# Changing a nanobody against a bacterial four-helix bundle protein

The site on this bacterial four-helix bundle protein posed a mixed chemical problem. Its helices and nearby loops present aromatic and aliphatic side chains among charged ones, so a binder has to cover nonpolar surface while leaving polar groups either water or a partner.

All structures and binding outcomes here were computed, not measured.

Target sequence: MAKIERFEDLEVWQTSMKLCADIYKITNSELFSKDFGLKDQIRRSAVSVPSNISEGYERDSKRQFMYFLVIAKGSCGELRTQLKIARELNYIEEFVFSEINNQCVSTSKQLKGFINYLSTYKDKK

Starting nanobody: QLQLVESGGGLVQAGGSMRLSCAASRNSRVEFMGWHRQAPGKQRELVAKIGLKWIDYADSVKGRFTISRDNTKNTVYLQMNSLKVEDTAVYYCAALDSSDGEEYWGQGTQVTVSS

Structure prediction before any mutation:
Amino acid sequence: MAKIERFEDLEVWQTSMKLCADIYKITNSELFSKDFGLKDQIRRSAVSVPSNISEGYERDSKRQFMYFLVIAKGSCGELRTQLKIARELNYIEEFVFSEINNQCVSTSKQLKGFINYLSTYKDKK
Amino acid sequence: QLQLVESGGGLVQAGGSMRLSCAASRNSRVEFMGWHRQAPGKQRELVAKIGLKWIDYADSVKGRFTISRDNTKNTVYLQMNSLKVEDTAVYYCAALDSSDGEEYWGQGTQVTVSS
Repeated sequence: MAKIERFEDLEVWQTSMKLCADIYKITNSELFSKDFGLKDQIRRSAVSVPSNISEGYERDSKRQFMYFLVIAKGSCGELRTQLKIARELNYIEEFVFSEINNQCVSTSKQLKGFINYLSTYKDKK
Repeated sequence: QLQLVESGGGLVQAGGSMRLSCAASRNSRVEFMGWHRQAPGKQRELVAKIGLKWIDYADSVKGRFTISRDNTKNTVYLQMNSLKVEDTAVYYCAALDSSDGEEYWGQGTQVTVSS
């Protein structure tokens, strides 16, 4: 399988790009598309996830990569909250919400694993 | 579940060399791999890890140990030179499974350095 030579090779980046595409799709639905405020906010949060992964990777520094992964994980939390708001407003069906929410959780777990691996906190003195 | 299999351990004289290998199951989701060790009565400690373009070593092994990987086989190696009695430990391979964000460990391989 492919080597990791660029950020596009990272599974977490690929997962976050799919998540971003799914967010754009659901925000074009009849009810959701009319809430310009929430639509704009959730799209920014979704785009921020892969954008911060790639920016951290390109900084060519383990510490910088970890720093930007933490920001990406925070954007996952914002995205999940905005999805829950959209669900409460009945902009998306329950099964769609559940599916995309699971993608957010999975992406967040992947990011946490990277952050923990890059960190030395597991080797507490 | 990601599975890791270490090989290459055994008995070696002080000053000698040994190479450990760790193969990850057929899964291309392994981006980070490394070696840890645990000597009797001590806590497990990082020896070396490799991921993407970064390599870290414990201070106690810098200049003597070299970590490398064969990305085509999801295999990581630890070349251990100028071995000391203090290097005696069970050596464990570890890897991050990118799909669930969890760290997985091999069964360990004994390295014994005799004086």

Numbering runs sequentially along each chain, not by an antibody scheme. Every round changed the baseline, meaning the best design so far.

## Round 1: Glu31Ile

Glu31, in the binder's CDR1 loop, rested against target Ile4 and Phe114. The predicted effect of Glu31Ile was stronger binding, and it entered the baseline. Isoleucine kept both nonpolar partners, while binder Val30 gained a backbone hydrogen bond with target Ala2, and binder Met33 and Asn74 reached target Met1. The benefit may have come from this engagement of the target's N-terminus.

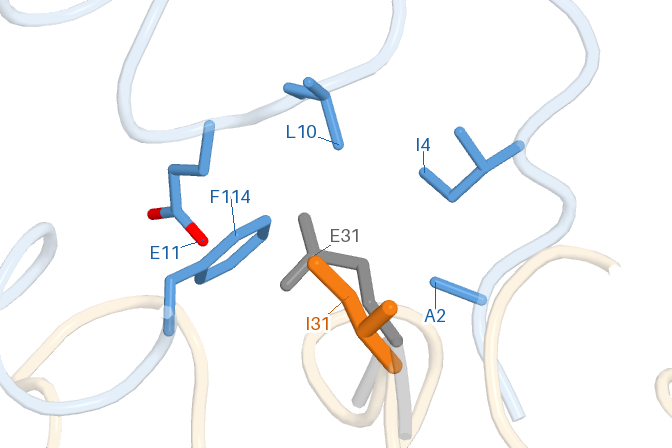
Glu31Ile, with the old side chain gray, the new one orange, and target residues including Ile4 and Phe114 blue. Only one of the repeated predictions is pictured each time, with dashes for its possible hydrogen bonds; a bond that most other predictions lack is treated as absent in the text.

## Round 2: Phe32Tyr, Lys53Ser, Tyr57Val

Phe32 in CDR1 touched target Phe114, Tyr117 and Leu118. In CDR2, Lys53 formed a salt bridge with target Asp60, and Tyr57 had no steady partner. The variant showed far poorer predicted binding and was dropped. It could not be placed reliably, so contacts offered no explanation.

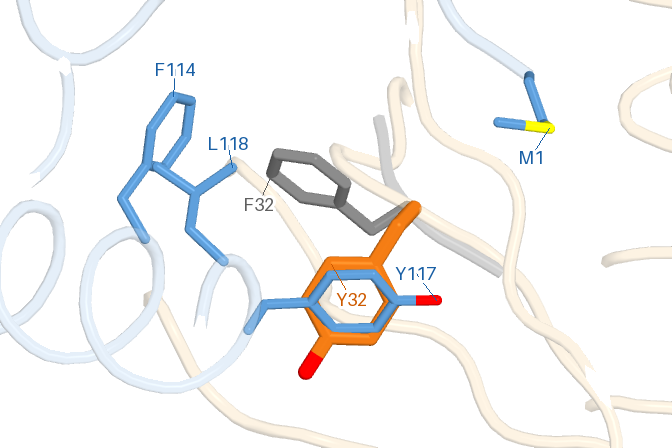
Phe32Tyr, laid onto the baseline pose near target Phe114, Tyr117 and Leu118.

## Round 3: Leu52Val, Lys53Gln, Ser98Ala

Leu52 in CDR2 lay against target Ile4 and Phe65, and binder Lys53 paired with target Asp60. Ser98 in CDR3 hydrogen-bonded to target Glu11 and, through its backbone, to target Gln110. With these changes, predicted affinity fell steeply, and the baseline stayed. No dependable pose emerged, though several contacts may have weakened at once.

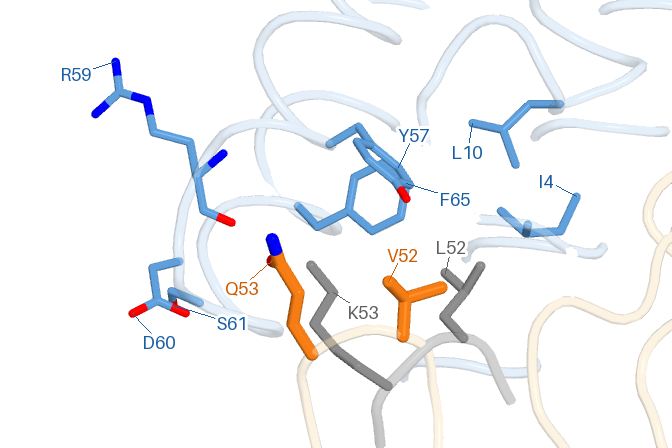
Leu52Val and Lys53Gln near target Ile4, Asp60 and Phe65.

## Round 4: Trp54Glu, Tyr57Gly, Gly101Glu

Trp54 in CDR2 covered target Ser61, Lys62, Phe65 and Leu118. Binder Tyr57 had no lasting contact, and Gly101 in CDR3 grazed target Lys109, Gln110 and Gly113. As modelled, the changes left the nanobody binding far less tightly and were discarded. Its placement was uncertain; replacing a broad ring with a charge was one plausible cause.

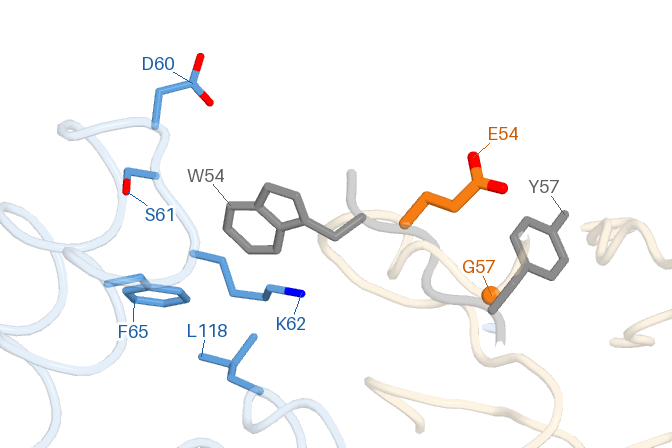
Trp54Glu and Tyr57Gly, overlaid on the baseline pose near target Lys62, Phe65 and Leu118.

## Round 5: Arg29Lys

Arg29 in CDR1 only brushed target Ala2 and Glu11. Arg29Lys rendered predicted binding neither more nor less potent, so arginine stayed. Lysine skimmed target Glu11, presumably exchanging one loosely engaged positive charge for another.

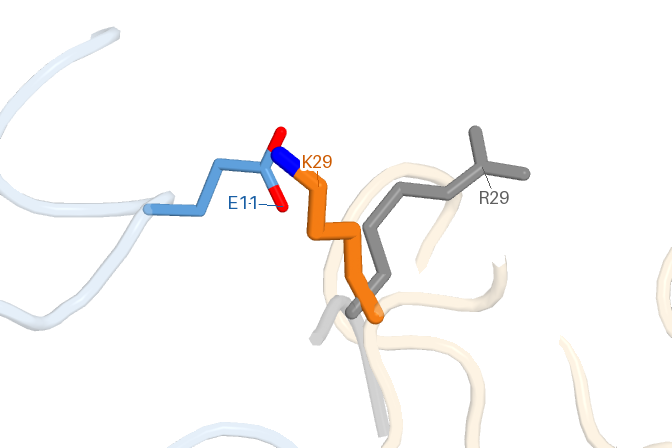
Arg29Lys beside target Glu11.

## Round 6: Ser28Tyr, Gly34Trp, Gly101Leu

These small residues made only glancing contacts: Ser28 with target Ala2, Gly34 with target Tyr117, and Gly101 with target Lys109, Gln110 and Gly113. The changes made for a far worse predicted binder and were dropped. With no trustworthy pose, crowding or disturbed folding from the added bulk remained guesses.

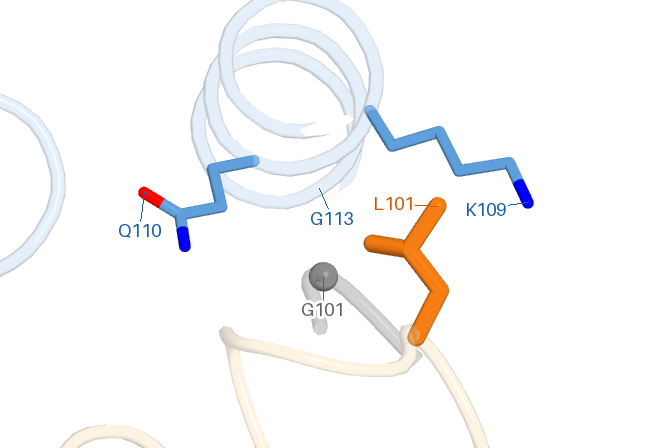
Gly101Leu near target Lys109, Gln110 and Gly113.

## Round 7: Arg29Ile

Arg29 still sat loosely by target Ala2 and Glu11. The expected effect of Arg29Ile was neither stronger nor weaker binding, and the baseline stood. Isoleucine settled against target Glu11, and binder Asn74 replaced Asn71 in packing against target Met1, but binder Val30 lost its bond to target Ala2. Gains and losses perhaps cancelled.

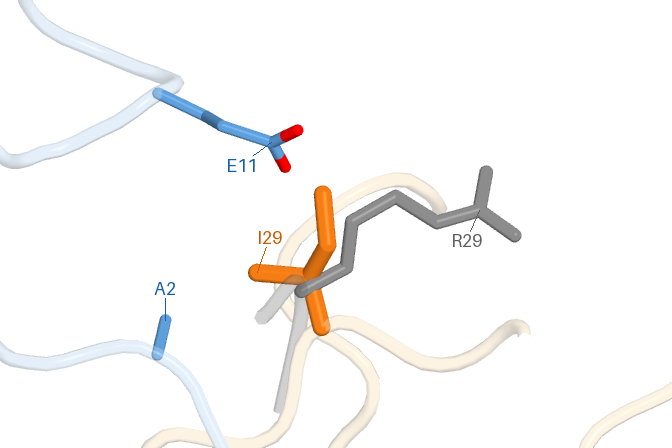
Arg29Ile beside target Ala2 and Glu11.

## Round 8: Leu52Gln

Leu52 contacted target Ile4 and Phe65. The Leu52Gln variant showed poorer predicted binding and was set aside. Glutamine kept only target Ile4, although binder Lys53 gained contacts with target Tyr57. A polar amide probably suited this hydrophobic patch less well than leucine.

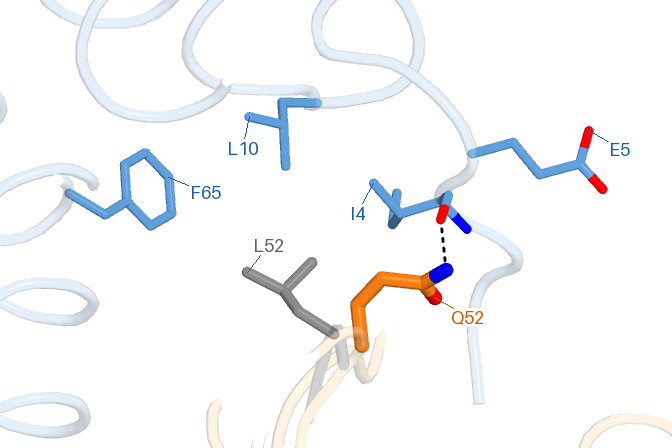
Leu52Gln near target Ile4 and Phe65.

## Round 9: Ile50Met

Ile50 in CDR2 scarcely reached target Met1 and Tyr117. With Ile50Met, computed affinity roughly held, and isoleucine was retained. Methionine was equally peripheral, which may explain the indifference, although binder Asn71 lost contact with target Met1.

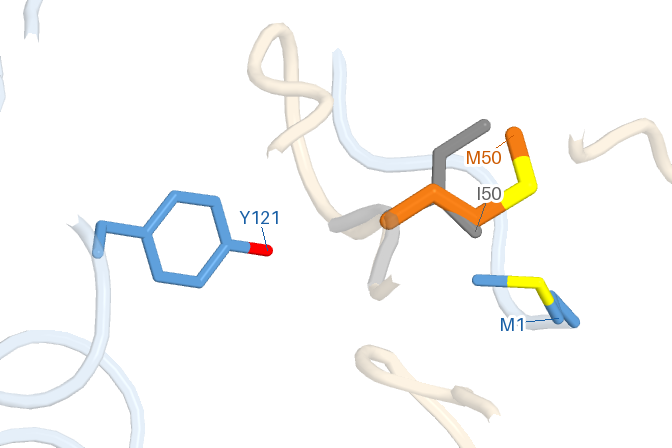
Ile50Met near target Met1 and Tyr121.

## Round 10: Val30Phe, Lys53His, Trp54Asp

Val30 in CDR1 touched target Met1 and bonded to target Ala2. Binder Lys53 paired with target Asp60, while Trp54 covered the patch around target Phe65. The changes were predicted to leave the nanobody binding far less tightly and were rejected. No reliable pose identified the cause. As in round 4, an acid had replaced Trp54, but again alongside other changes.

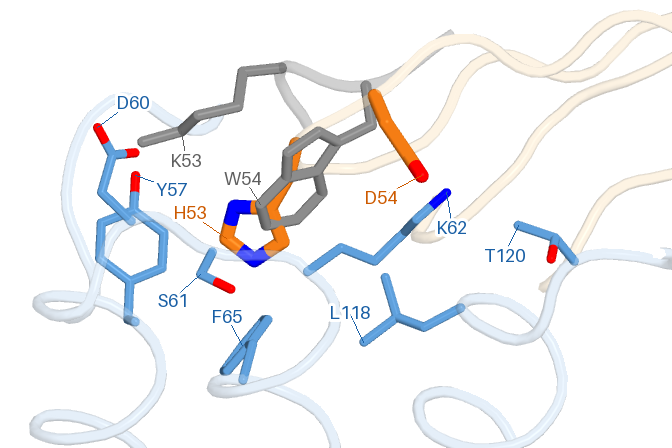
Trp54Asp and Lys53His, laid onto the baseline pose near target Asp60, Lys62 and Phe65.

## Round 11: Phe32Gly

The Phe32 ring lay against target Phe114, Tyr117 and Leu118. Phe32Gly rendered predicted binding more potent and joined the baseline. Glycine merely grazed target Met1 and Tyr117, and binder Asn71 lost target Met1, but binder Leu52 now reached target Phe114. Removing the ring may have let the neighbouring loop sit closer.

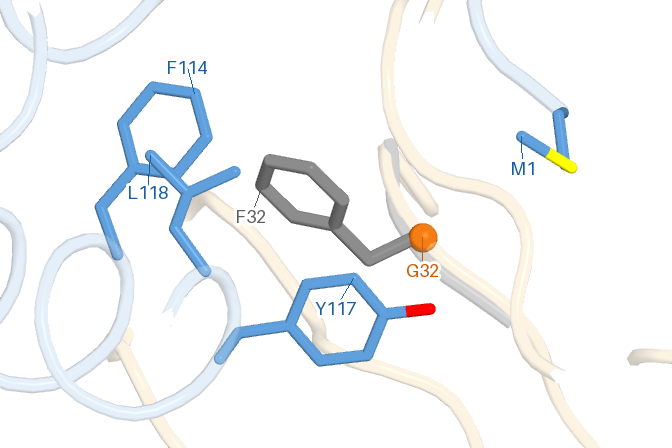
Phe32Gly near target Phe114, Tyr117 and Leu118.

## Round 12: Ile31Glu, Ile50Trp, Ser98Gly

Ile31 touched target Ile4 and Phe114. Binder Ile50 now contacted target Met1, with a backbone hydrogen bond to target Tyr117, and binder Ser98 bonded to target Glu11 and Gln110. Together the changes made for a better predicted binder, and all were carried forward.

The restored Glu31 kept both nonpolar contacts, met target Glu11 and hydrogen-bonded to its backbone. Trp50 preserved the isoleucine's contacts, while Gly98 kept only the bond to target Gln110. Binder Arg29 gained a salt bridge with target Glu11, and binder Lys73 a backbone bond with target Met1, though Trp54 lost target Leu118. Removing the serine side chain possibly made room around target Glu11, but no change was isolated.

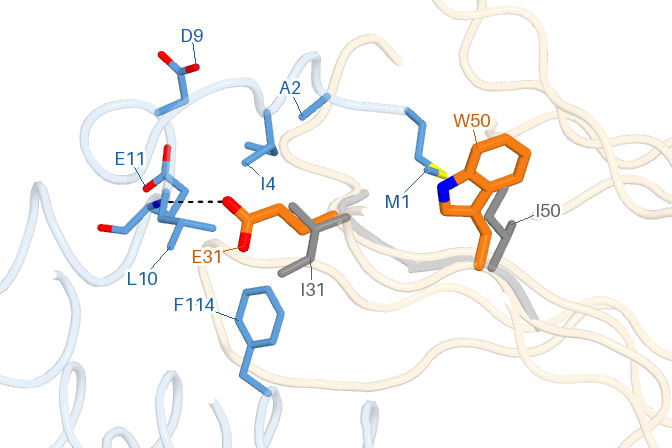
Ile31Glu and Ile50Trp near target Met1, Ile4, Glu11 and Phe114.

## Round 13: Lys53Tyr

Lys53 still formed its salt bridge with target Asp60. The predicted effect of Lys53Tyr was weaker binding, so lysine stayed. Tyrosine leaned on target Tyr57 instead, and binder Lys73 lost its bond to target Met1. New packing here and elsewhere apparently did not repay the lost polar interactions.

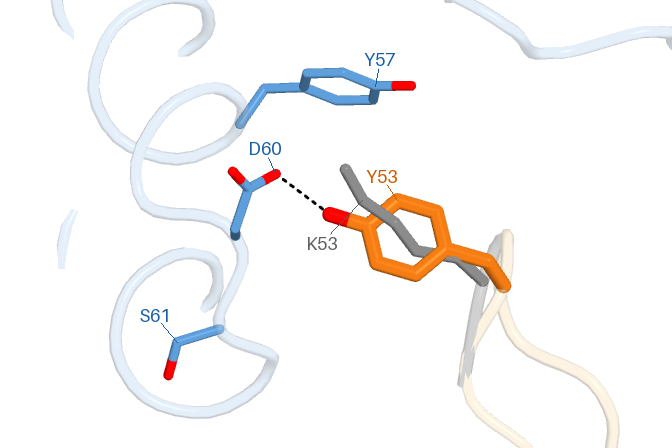
Lys53Tyr near target Tyr57, Asp60 and Ser61.

## Round 14: Glu31Phe

Glu31 engaged target Ile4, Glu11 and Phe114. The Glu31Phe variant showed poorer computed binding and was dropped. The ring lay on target Phe114, Tyr117 and Leu118, the former partners of binder Phe32. The hydrogen bond to target Glu11 vanished, binder Leu52 lost target Phe114, and Lys73 lost target Met1. An aromatic ring here probably competed with Leu52 for space.

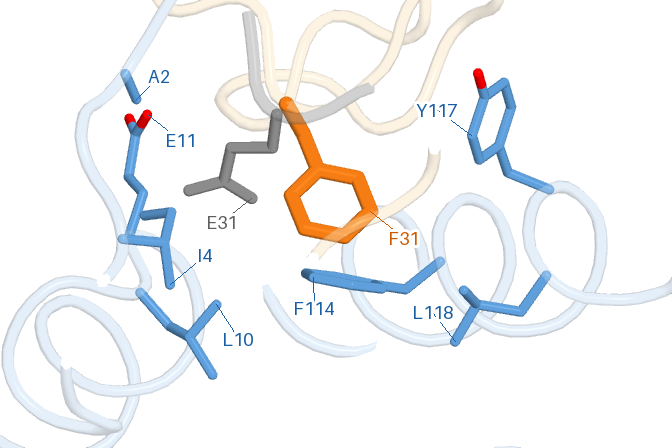
Glu31Phe near target Glu11, Phe114, Tyr117 and Leu118.

## Round 15: Arg29Val, Val30Thr, Leu96Met

Arg29 paired with target Glu11, Val30 held target Met1 and Ala2, and Leu96 in CDR3 covered target Gly113, Phe114 and Tyr117. With these changes, predicted affinity fell sharply, and the baseline stayed. Met96 kept leucine's partners, but Val29 touched target Glu11 without a salt bridge, and Thr30 hardly reached the target's N-terminus. The CDR1 losses seemed the likelier cause, though the effects were not separated.

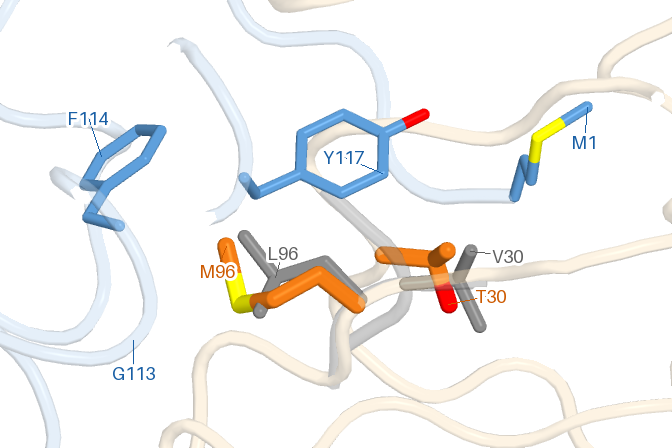
Leu96Met and Val30Thr near target Met1, Gly113, Phe114 and Tyr117.

## Round 16: Gly98Lys

Gly98 made only a backbone hydrogen bond to target Gln110. As modelled, Gly98Lys left the nanobody binding far less tightly and was rejected. Lysine kept that bond and pressed against target Glu11 without forming a salt bridge. Binder Arg29 stopped packing there, Val30 lost its bond to target Ala2, and Glu31 lost target Ile4. The long side chain probably displaced CDR1.

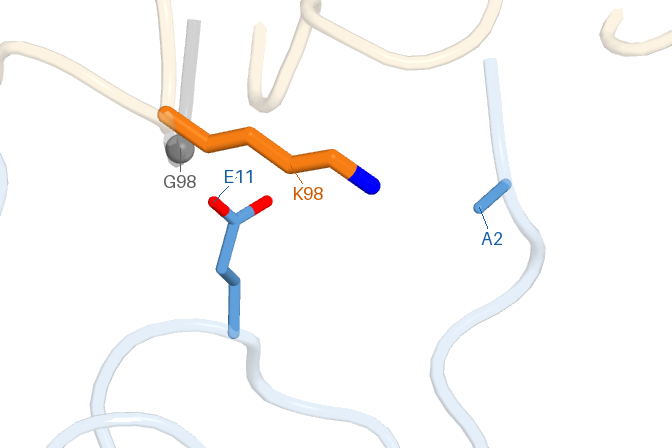
Gly98Lys near target Ala2 and Glu11.

## The resulting design

The best design came from round 12 and was predicted to bind far better than the start. It carried Phe32Gly, Ile50Trp and Ser98Gly, with position 31 back at glutamate.

Final nanobody: QLQLVESGGGLVQAGGSMRLSCAASRNSRVEGMGWHRQAPGKQRELVAKWGLKWIDYADSVKGRFTISRDNTKNTVYLQMNSLKVEDTAVYYCAALDGSDGEEYWGQGTQVTVSS

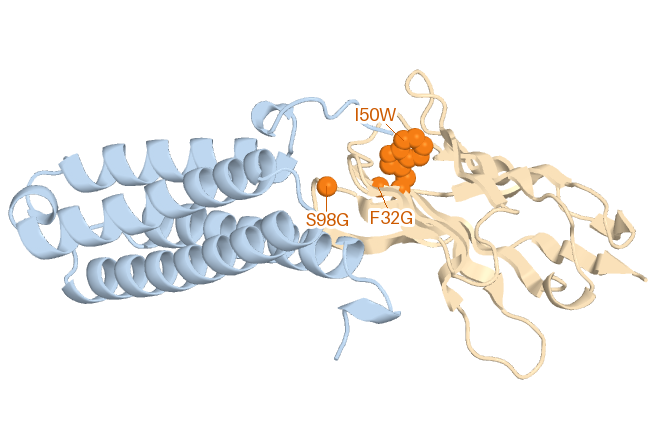
The final complex, with the target pale blue, the binder pale orange and side chains differing from the start as orange spheres.

## What this target wants from a binder

The predictions favored a nonpolar leucine at binder position 52 against target Ile4, Phe65 and Phe114, and a positive lysine at 53 facing target Asp60. They also favored glycine at 32 and 98, apparently to leave room for other residues to engage.

Binder Val30 held the target's N-terminus, while Trp54 and Leu96 covered hydrophobic surface, although none was changed alone. Nor was Trp50 tested separately. Other preferences seemed to depend on context: isoleucine beat glutamate at 31 early on, yet the best design used Glu31, and Arg29 was replaceable before it formed its salt bridge with target Glu11.

The predictions argued against phenylalanine at 31 or 32, glutamine at 52, tyrosine at 53 and lysine at 98, and more tentatively against acids at 54.